The target is a helix-turn-helix transcriptional regulator from Actinoalloteichus, possibly just one domain of the full protein.

Target sequence: MTVSDSESWTIAEALNRLIDDYKERTGQPKLSIRALTRQMRSDGVTISHGTLQNLVNGSHGNPGRELQNSLARFFGVSPVYFDAPPTSLEVEVMGRFADLSPERQEAVLQLINDLHAEEHPPGETGDYRPR

The starting design was an 84-residue helical minibinder: MSESQRRAMLKYMIYYGSYMVNEIEALSSSSESRALVREFRRKAEEVHRALANGEPVDAEIYARFTELVKRVYHAYRAARRRAA

Predicted starting complex, target first:
Amino acid sequence: MTVSDSESWTIAEALNRLIDDYKERTGQPKLSIRALTRQMRSDGVTISHGTLQNLVNGSHGNPGRELQNSLARFFGVSPVYFDAPPTSLEVEVMGRFADLSPERQEAVLQLINDLHAEEHPPGETGDYRPR
Amino acid sequence: MSESQRRAMLKYMIYYGSYMVNEIEALSSSSESRALVREFRRKAEEVHRALANGEPVDAEIYARFTELVKRVYHAYRAARRRAA
């Protein structure tokens, strides 16, 4: 058994979720990858049938950012949809932050800035010096 | 909150909110969940376009979108709890 047989995130998993949703939304439950490719091309996405098939199967490497953006636009999702899924901690932190009043959100951001500055004072933590 | 901070936070809220509505949609088939998912995606697209076009995002826009993300978050938790 491999890690890919469990809860790992992949571009293929993300894309298959979007394709399944698209089939349902448009009333095309039997839409083939070939037909989907034609609809994508008609909408201005530069992609081959073979590339789309390999992405869906998980046998393609990560697509370039431009293709990711085009796919996101076609499916009507944020371009970040294809990034690795957030951890449960990240989701809870953001959800709880959104649940705060604007005044408390500001206080949290100020606290984060203050603590970060204490840990990274100017002039003491600049080990990297690009030239 | 500065305009720059609002823009940055809205980008994160679109990202995390989008993840949450995808999970809500996968875990729940209720009409309430579907309506919330559609509302979020519509509003997120509007905010995304404003950000991309350099349009100002004032405190009212930020507050309204944050309230929507709050509703999404609570629905997300409820959907996760039922699936557990």

The site ran from a proline-rich target loop, around A84 and P86, onto the helices that follow. There the target offered a hydrophobic patch (V91, M94, F97, A98) bordered by polar side chains (E92, D99, Q105), which the binder met with its first and third helices. All structures and binding effects here were computed, not measured. Each variant was built on the best design so far, the reference, and compared with it; swaps were always in the binder.

The first variant, E23Q/R82A, changed residues in helices 1 and 3 that had no steady contact with the target. The predicted strength of binding stayed about the same, and the starting design remained the reference. The pose shifted, but Q23 only grazed target S8 and A82 found no partner.

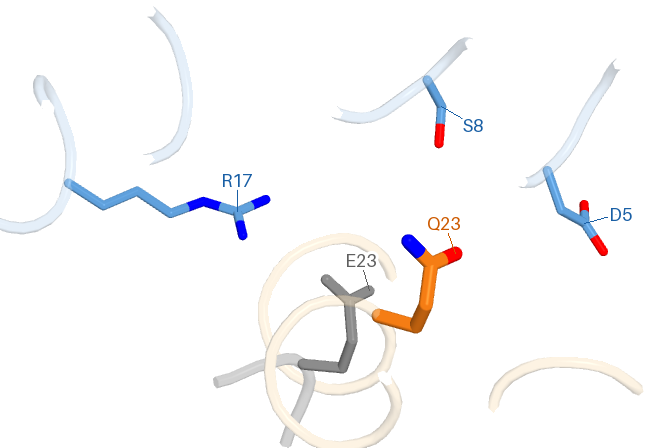
E23Q near target D5, S8 and R17, with the old side chain gray, the new one orange and target residues blue. Dashes in these pictures mark polar contacts in a single prediction; some don't hold up in repeat predictions, and the text doesn't count them.

Y16K/N22W/E25H changed helix 1, where Y16 lay against target P86, E90 and M94 and the other two had no regular partners. This variant was expected to bind more weakly than the reference, and it was dropped. It could not be placed reliably on the target. Putting a charge in place of a ring on that largely nonpolar surface was a plausible cause, though the other swaps may have contributed.

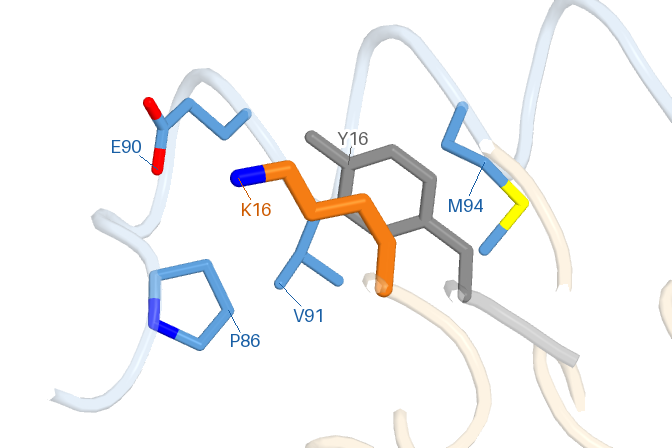
Y16K with target P86, E90, V91 and M94.

In Y12L/T66S, the old tyrosine in helix 1 just brushed target M94, and the threonine in helix 3 rested on target A98. Following these swaps, the binder was predicted to bind more strongly, and it became the reference. L12 packed against target M94 as binder M13 let go of it, S66 hydrogen-bonded to target Q105, and binder R41 gained a salt bridge to target D21. Leucine suits a flexible, greasy methionine, but neither swap was tested alone.

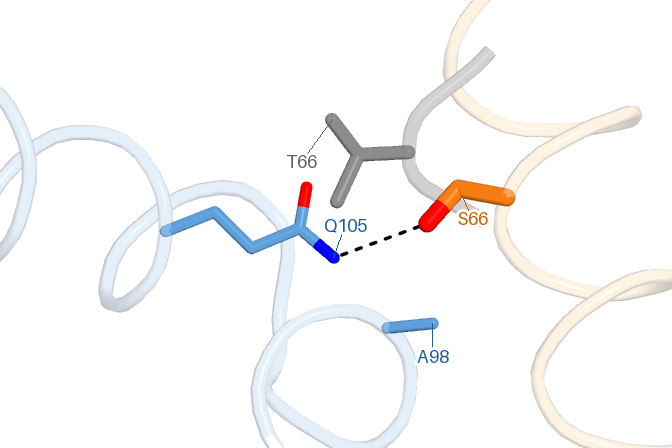
T66S between target A98 and Q105.

Y15R/Y16H/A26R replaced Y15, on target P86; Y16, on target P86, E90, V91 and M94; and the uninvolved A26. The computed effect on binding was negligible, so the reference stood. H16 kept the tyrosine's partners, suggesting that a smaller ring could serve. R15 hydrogen-bonded to the backbone of target A84, R26 stayed free, and binder R41 lost its salt bridge.

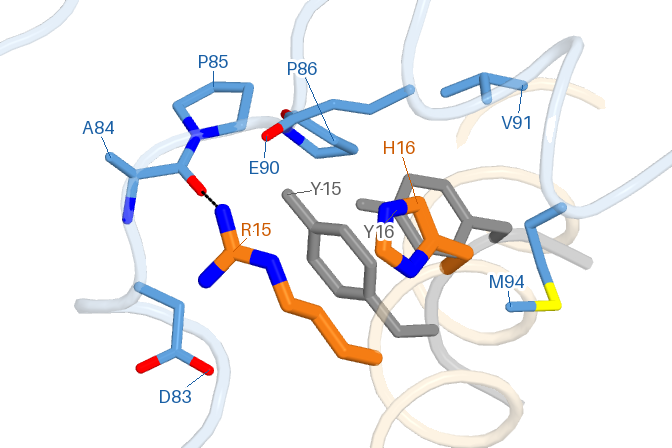
Y16H and Y15R along target D83 to P86, E90, V91 and M94.

H48F/A52E lay in helix 2, where H48 skimmed target G76 and A52 had no steady contact. The prediction was a roughly neutral change, and it was not kept. F48 settled on target P79, a natural partner for a ring but with no evident benefit, while E52 engaged nothing.

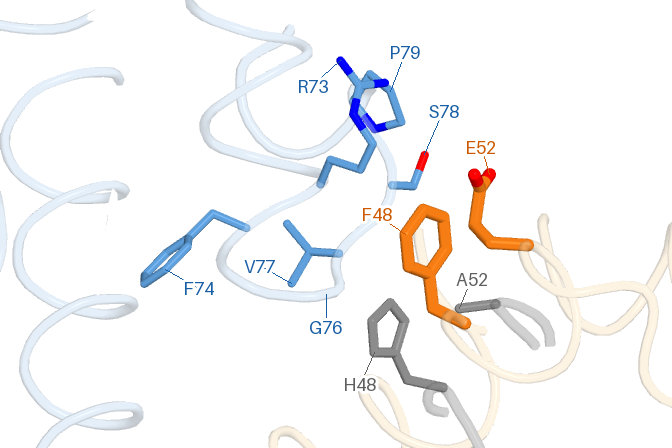
H48F and A52E near target R73, F74 and G76 to P79.

L12N/R38Y removed the leucine on target M94 and a helix 2 arginine at the fringe of target E24. Modelled binding strength held about level, leaving the reference unchanged. N12 hardly reached the methionine and Y38 had no lasting contact, so the leucine's packing seemed dispensable.

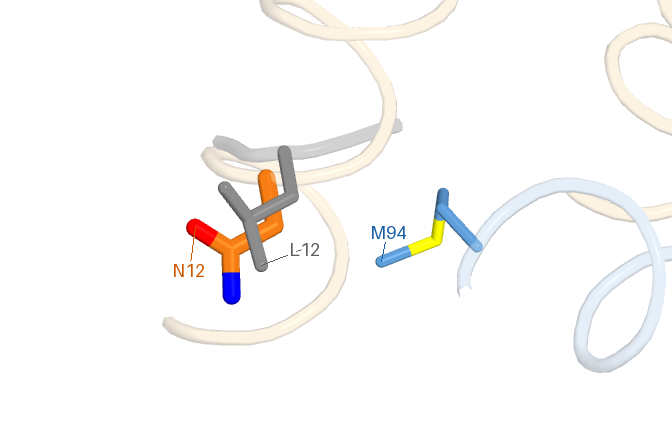
L12N beside target M94.

E45V took away a helix 2 glutamate that formed a salt bridge with target R25. This variant was expected to bind more tightly, and it became the reference. V45 packed on target G76 and V77, and the surrounding contacts rearranged: binder R38 took over from R41 in pairing with target D21, while binder N22 and E25 reached target W9 and R17. A nonpolar side chain against this loop was apparently worth more than the ion pair.

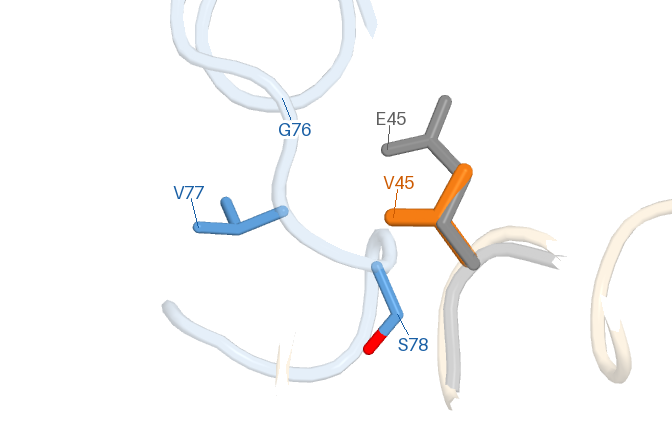
E45V near target G76, V77 and S78, with the old binder laid onto the new pose.

S66G removed the hydroxyl that bonded to target Q105. After this swap the binder was predicted to hold about as strongly as before, and serine stayed. G66 made only glancing contact with target A98, which binder M13 now packed against. The serine's hydrogen bond seemed to count for little.

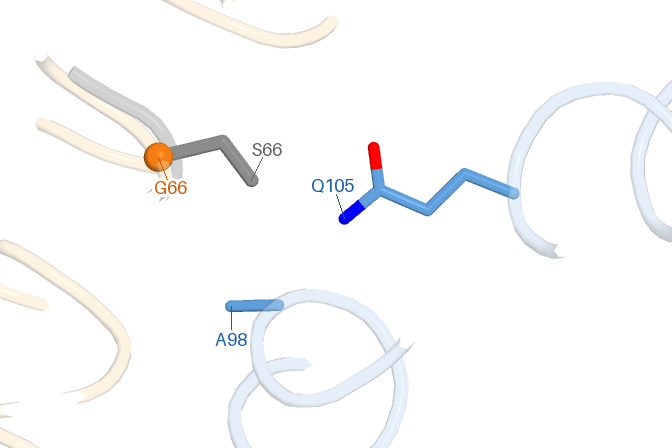
S66G with target A98 and Q105.

A52E/Y73W changed the still unengaged A52 and a helix 3 tyrosine lying on target G95, R96 and D99. The predicted effect was stronger binding, and both swaps were carried forward. W73 spread across target V91, E92, G95 and D99, while E52 again had no partner. A glycine leaves room on a helix face for a broad ring, which made tryptophan the likelier contributor, although it was not isolated.

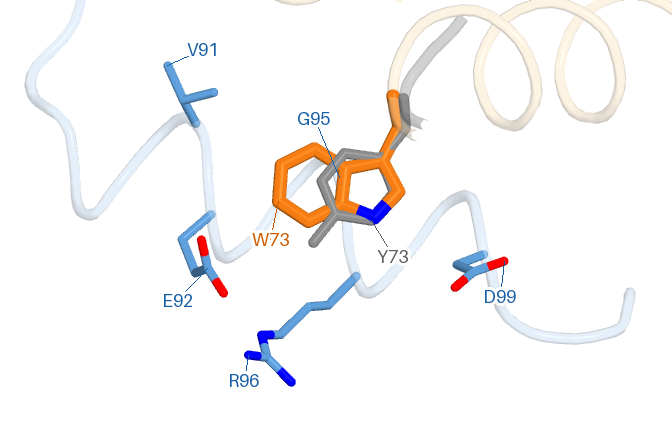
Y73W over target V91, E92, G95, R96 and D99.

In N22K/A26Q/V45W, N22 had rested on target Y81, A26 had grazed target R17, and V45 had packed on target V77. This was computed to be about as good a binder as the reference, and was set aside. K22 touched target W9 and Y81 and bonded to the latter's backbone, Q26 remained peripheral, and W45 covered target R73, G76 and V77. Position 45 evidently had room for bulk, but the contacts did not explain why a wider interface brought no gain.

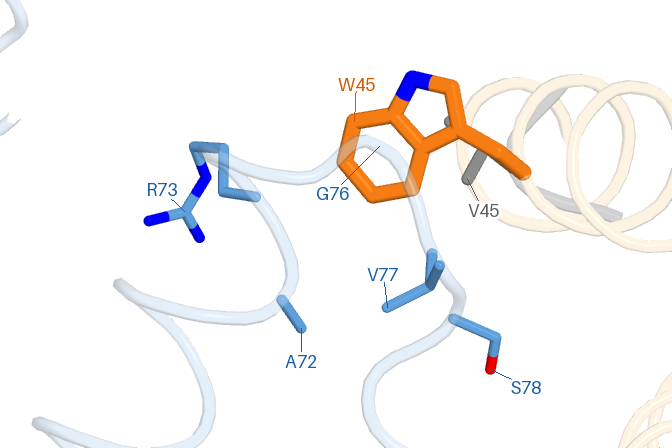
V45W against target A72, R73 and G76 to S78.

K11D/H48F reversed a helix 1 charge with no steady partner and replaced H48, which by now sat on target P79. Predicted binding strength persisted with little change, and neither swap was kept. D11 stayed clear of the target and F48 took the histidine's place on the proline, so either ring seemed adequate.

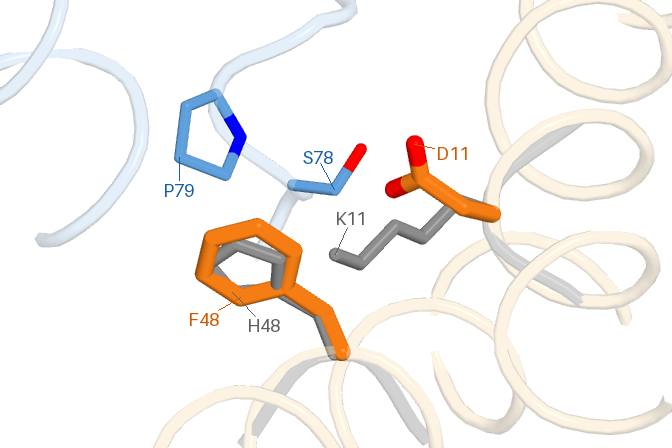
H48F and K11D, with target S78 and P79.

Y15H/N22D altered the face against the proline-rich loop. Y15 packed on target D83 and P86 and hydrogen-bonded to the backbone of target A84, while N22 lay on target Y81. Binding was expected to be far weaker than the reference's, and the variant was discarded. H15 retained only target D83, D22 lost its contact, and binder Y16, Y19 and V45 each lost some packing. Histidine may have been too short to span the loop, or aspartate poorly suited to the aromatic Y81.

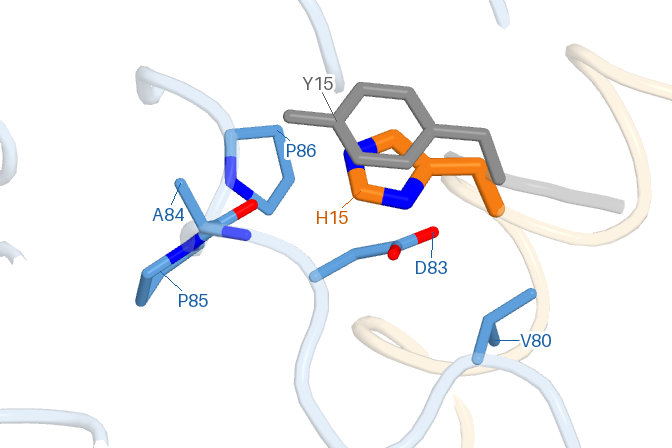
Y15H with target V80 and D83 to P86.

Y15H/Y19D/Y76L replaced that same Y15, along with Y19, on target P85, P86 and V91, and helix 3's Y76, also on target V91. With these swaps the binder was predicted to bind more weakly, and the reference stood. H15 touched target V80 and P86 without the backbone bond, D19 kept only target P86, and L76 fell out of contact. Binder Y16 also left target V91, so uncovering that valine may have been part of the cost.

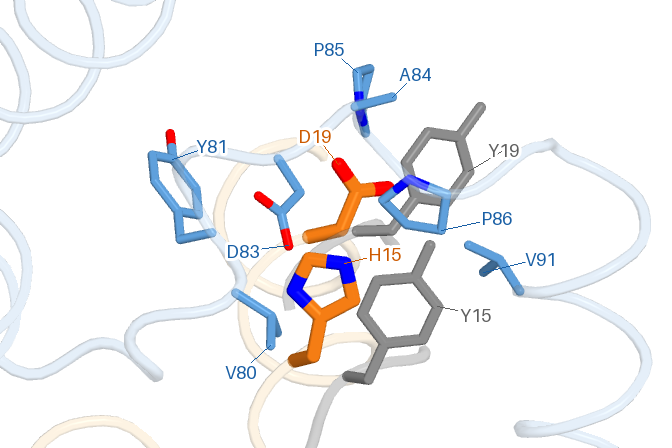
Y15H and Y19D near target V80, Y81, D83 to P86 and V91.

Y15R/N22D/E23Q again changed Y15 on the loop and N22 on target Y81, plus the free E23. The modelled effect was weaker binding, so this too was dropped. R15 packed on target V80 and paired with target D83 but lacked the backbone bond, and neither D22 nor Q23 held a contact. R15 and Q23 had each appeared in neutral variants, which cast suspicion on D22, though those earlier references were different.

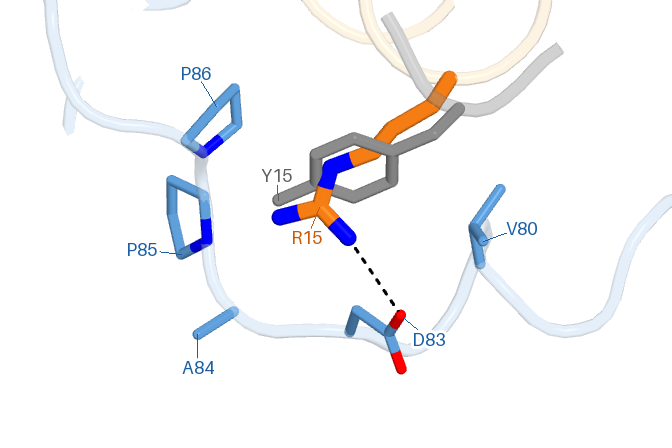
Y15R with target V80 and D83 to P86.

S18Q/S66T/W73Y lengthened a helix 1 serine that just reached target S78, V80 and Y81. It also restored the starting residues in place of S66, bonded to target Q105, and W73, on target V91, E92, G95 and D99. The result was predicted to be a better binder and became the reference. Q18 packed on target V80 and Y81, T66 returned to target A98, and Y73 hydrogen-bonded to target E92 while lying on G95, R96 and D99. Glutamine's reach plausibly helped, but the credit could not be divided.

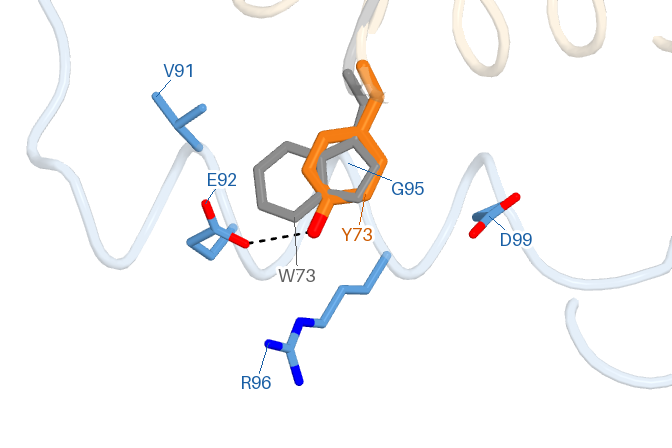
W73Y over target V91, E92, G95, R96 and D99.

Y19H/R77K changed the ring on target P85, P86 and V91, and a helix 3 arginine close to the like-charged target R96. The predicted strength of binding grew, and both swaps were kept. H19 gave up the valine but stayed on the prolines and hydrogen-bonded to the backbone of target D83, while K77 lightly touched target E92. The new bond, relief of charge repulsion, or both could account for the gain.

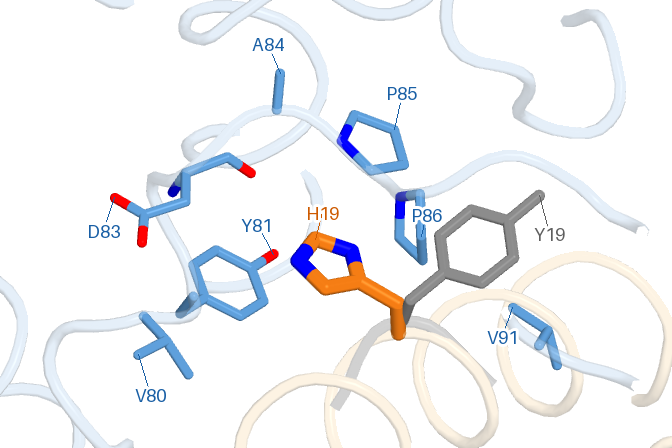
Y19H near target V80, Y81, D83 to P86 and V91.

N22E/Y62F replaced N22, on target Y81, and helix 3's Y62, which packed against and hydrogen-bonded to target Q105. Binding was expected to be much weaker here, and the reference was retained. E22 gained a salt bridge to target R17 and a hydrogen bond to target Y81, whereas F62, lacking the hydroxyl, nearly lost target Q105. That pointed toward position 62, but every variant with an acid at 22 had also fared poorly, so the cause remained open.

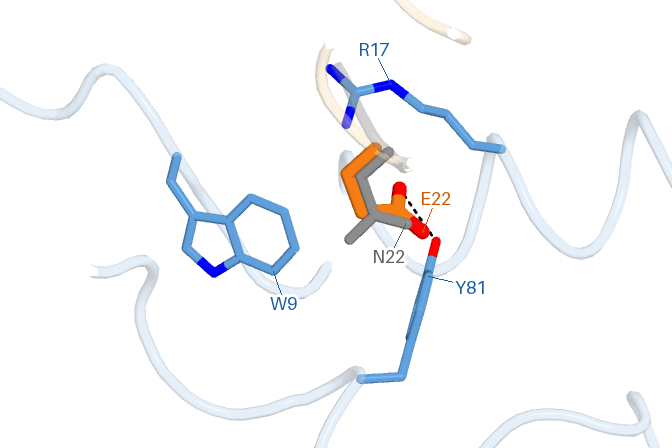
N22E among target W9, R17 and Y81.

E25F/Y73F removed a helix 1 glutamate near the like-charged target D21, and the hydroxyl that Y73 offered to target E92. Following these swaps, modelled binding was about as strong as before, and they were not adopted. F25 packed on target D21, and F73 stayed on target E92, G95 and R96. Binder R41 gained a salt bridge to target D21 while binder H19 lost its backbone bond, so gains and losses may have cancelled.

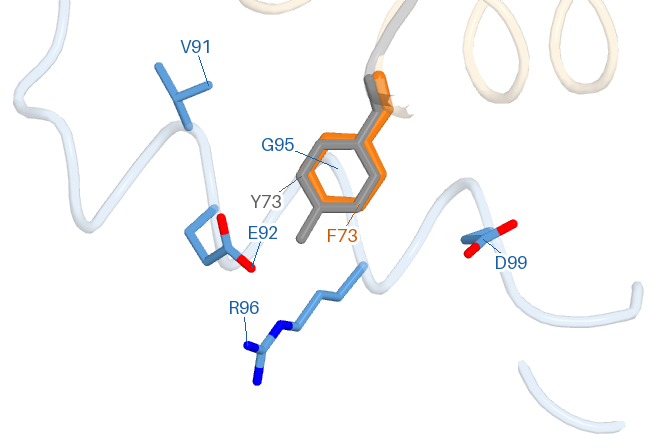
Y73F over target V91, E92, G95, R96 and D99.

The best design overall was the reference established by Y19H/R77K. It carried Y12L/S18Q/Y19H/E45V/A52E/R77K relative to the start and was predicted to bind far more strongly, with a confidently modelled interface.

Final sequence: MSESQRRAMLKLMIYYGQHMVNEIEALSSSSESRALVREFRRKAVEVHRALENGEPVDAEIYARFTELVKRVYHAYKAARRRAA

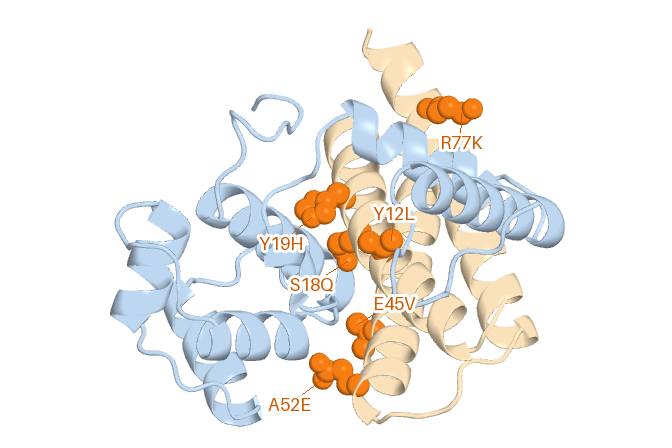
The final complex, with the target pale blue, the binder pale orange and side chains that differ from the start as orange spheres.

The predictions favored rings along the target's proline-rich loop: tyrosine at binder position 15, tyrosine or histidine at 16, and histidine at 19, with 15 and 19 also bonding to the loop's backbone. Glutamine at 18 and asparagine at 22 covered target V80 and Y81. Binder M9, L12, M13, M20, V69 and Y76 covered the hydrophobic patch, though only 12 and 76 were varied. Helix 3 was best served by tyrosine at 62, facing target Q105, and an aromatic at 73 over target G95, while 66 accepted various small residues. The clearest single lesson was a nonpolar residue at 45 against target V77, where valine was enough.

The predictions argued against acids at binder positions 19, 22 and 45, lysine at 16, histidine at 15, and loss of the ring at 76 or the hydroxyl at 62. Apart from position 45, these cautions all came from combined swaps, so they are leads to test one at a time.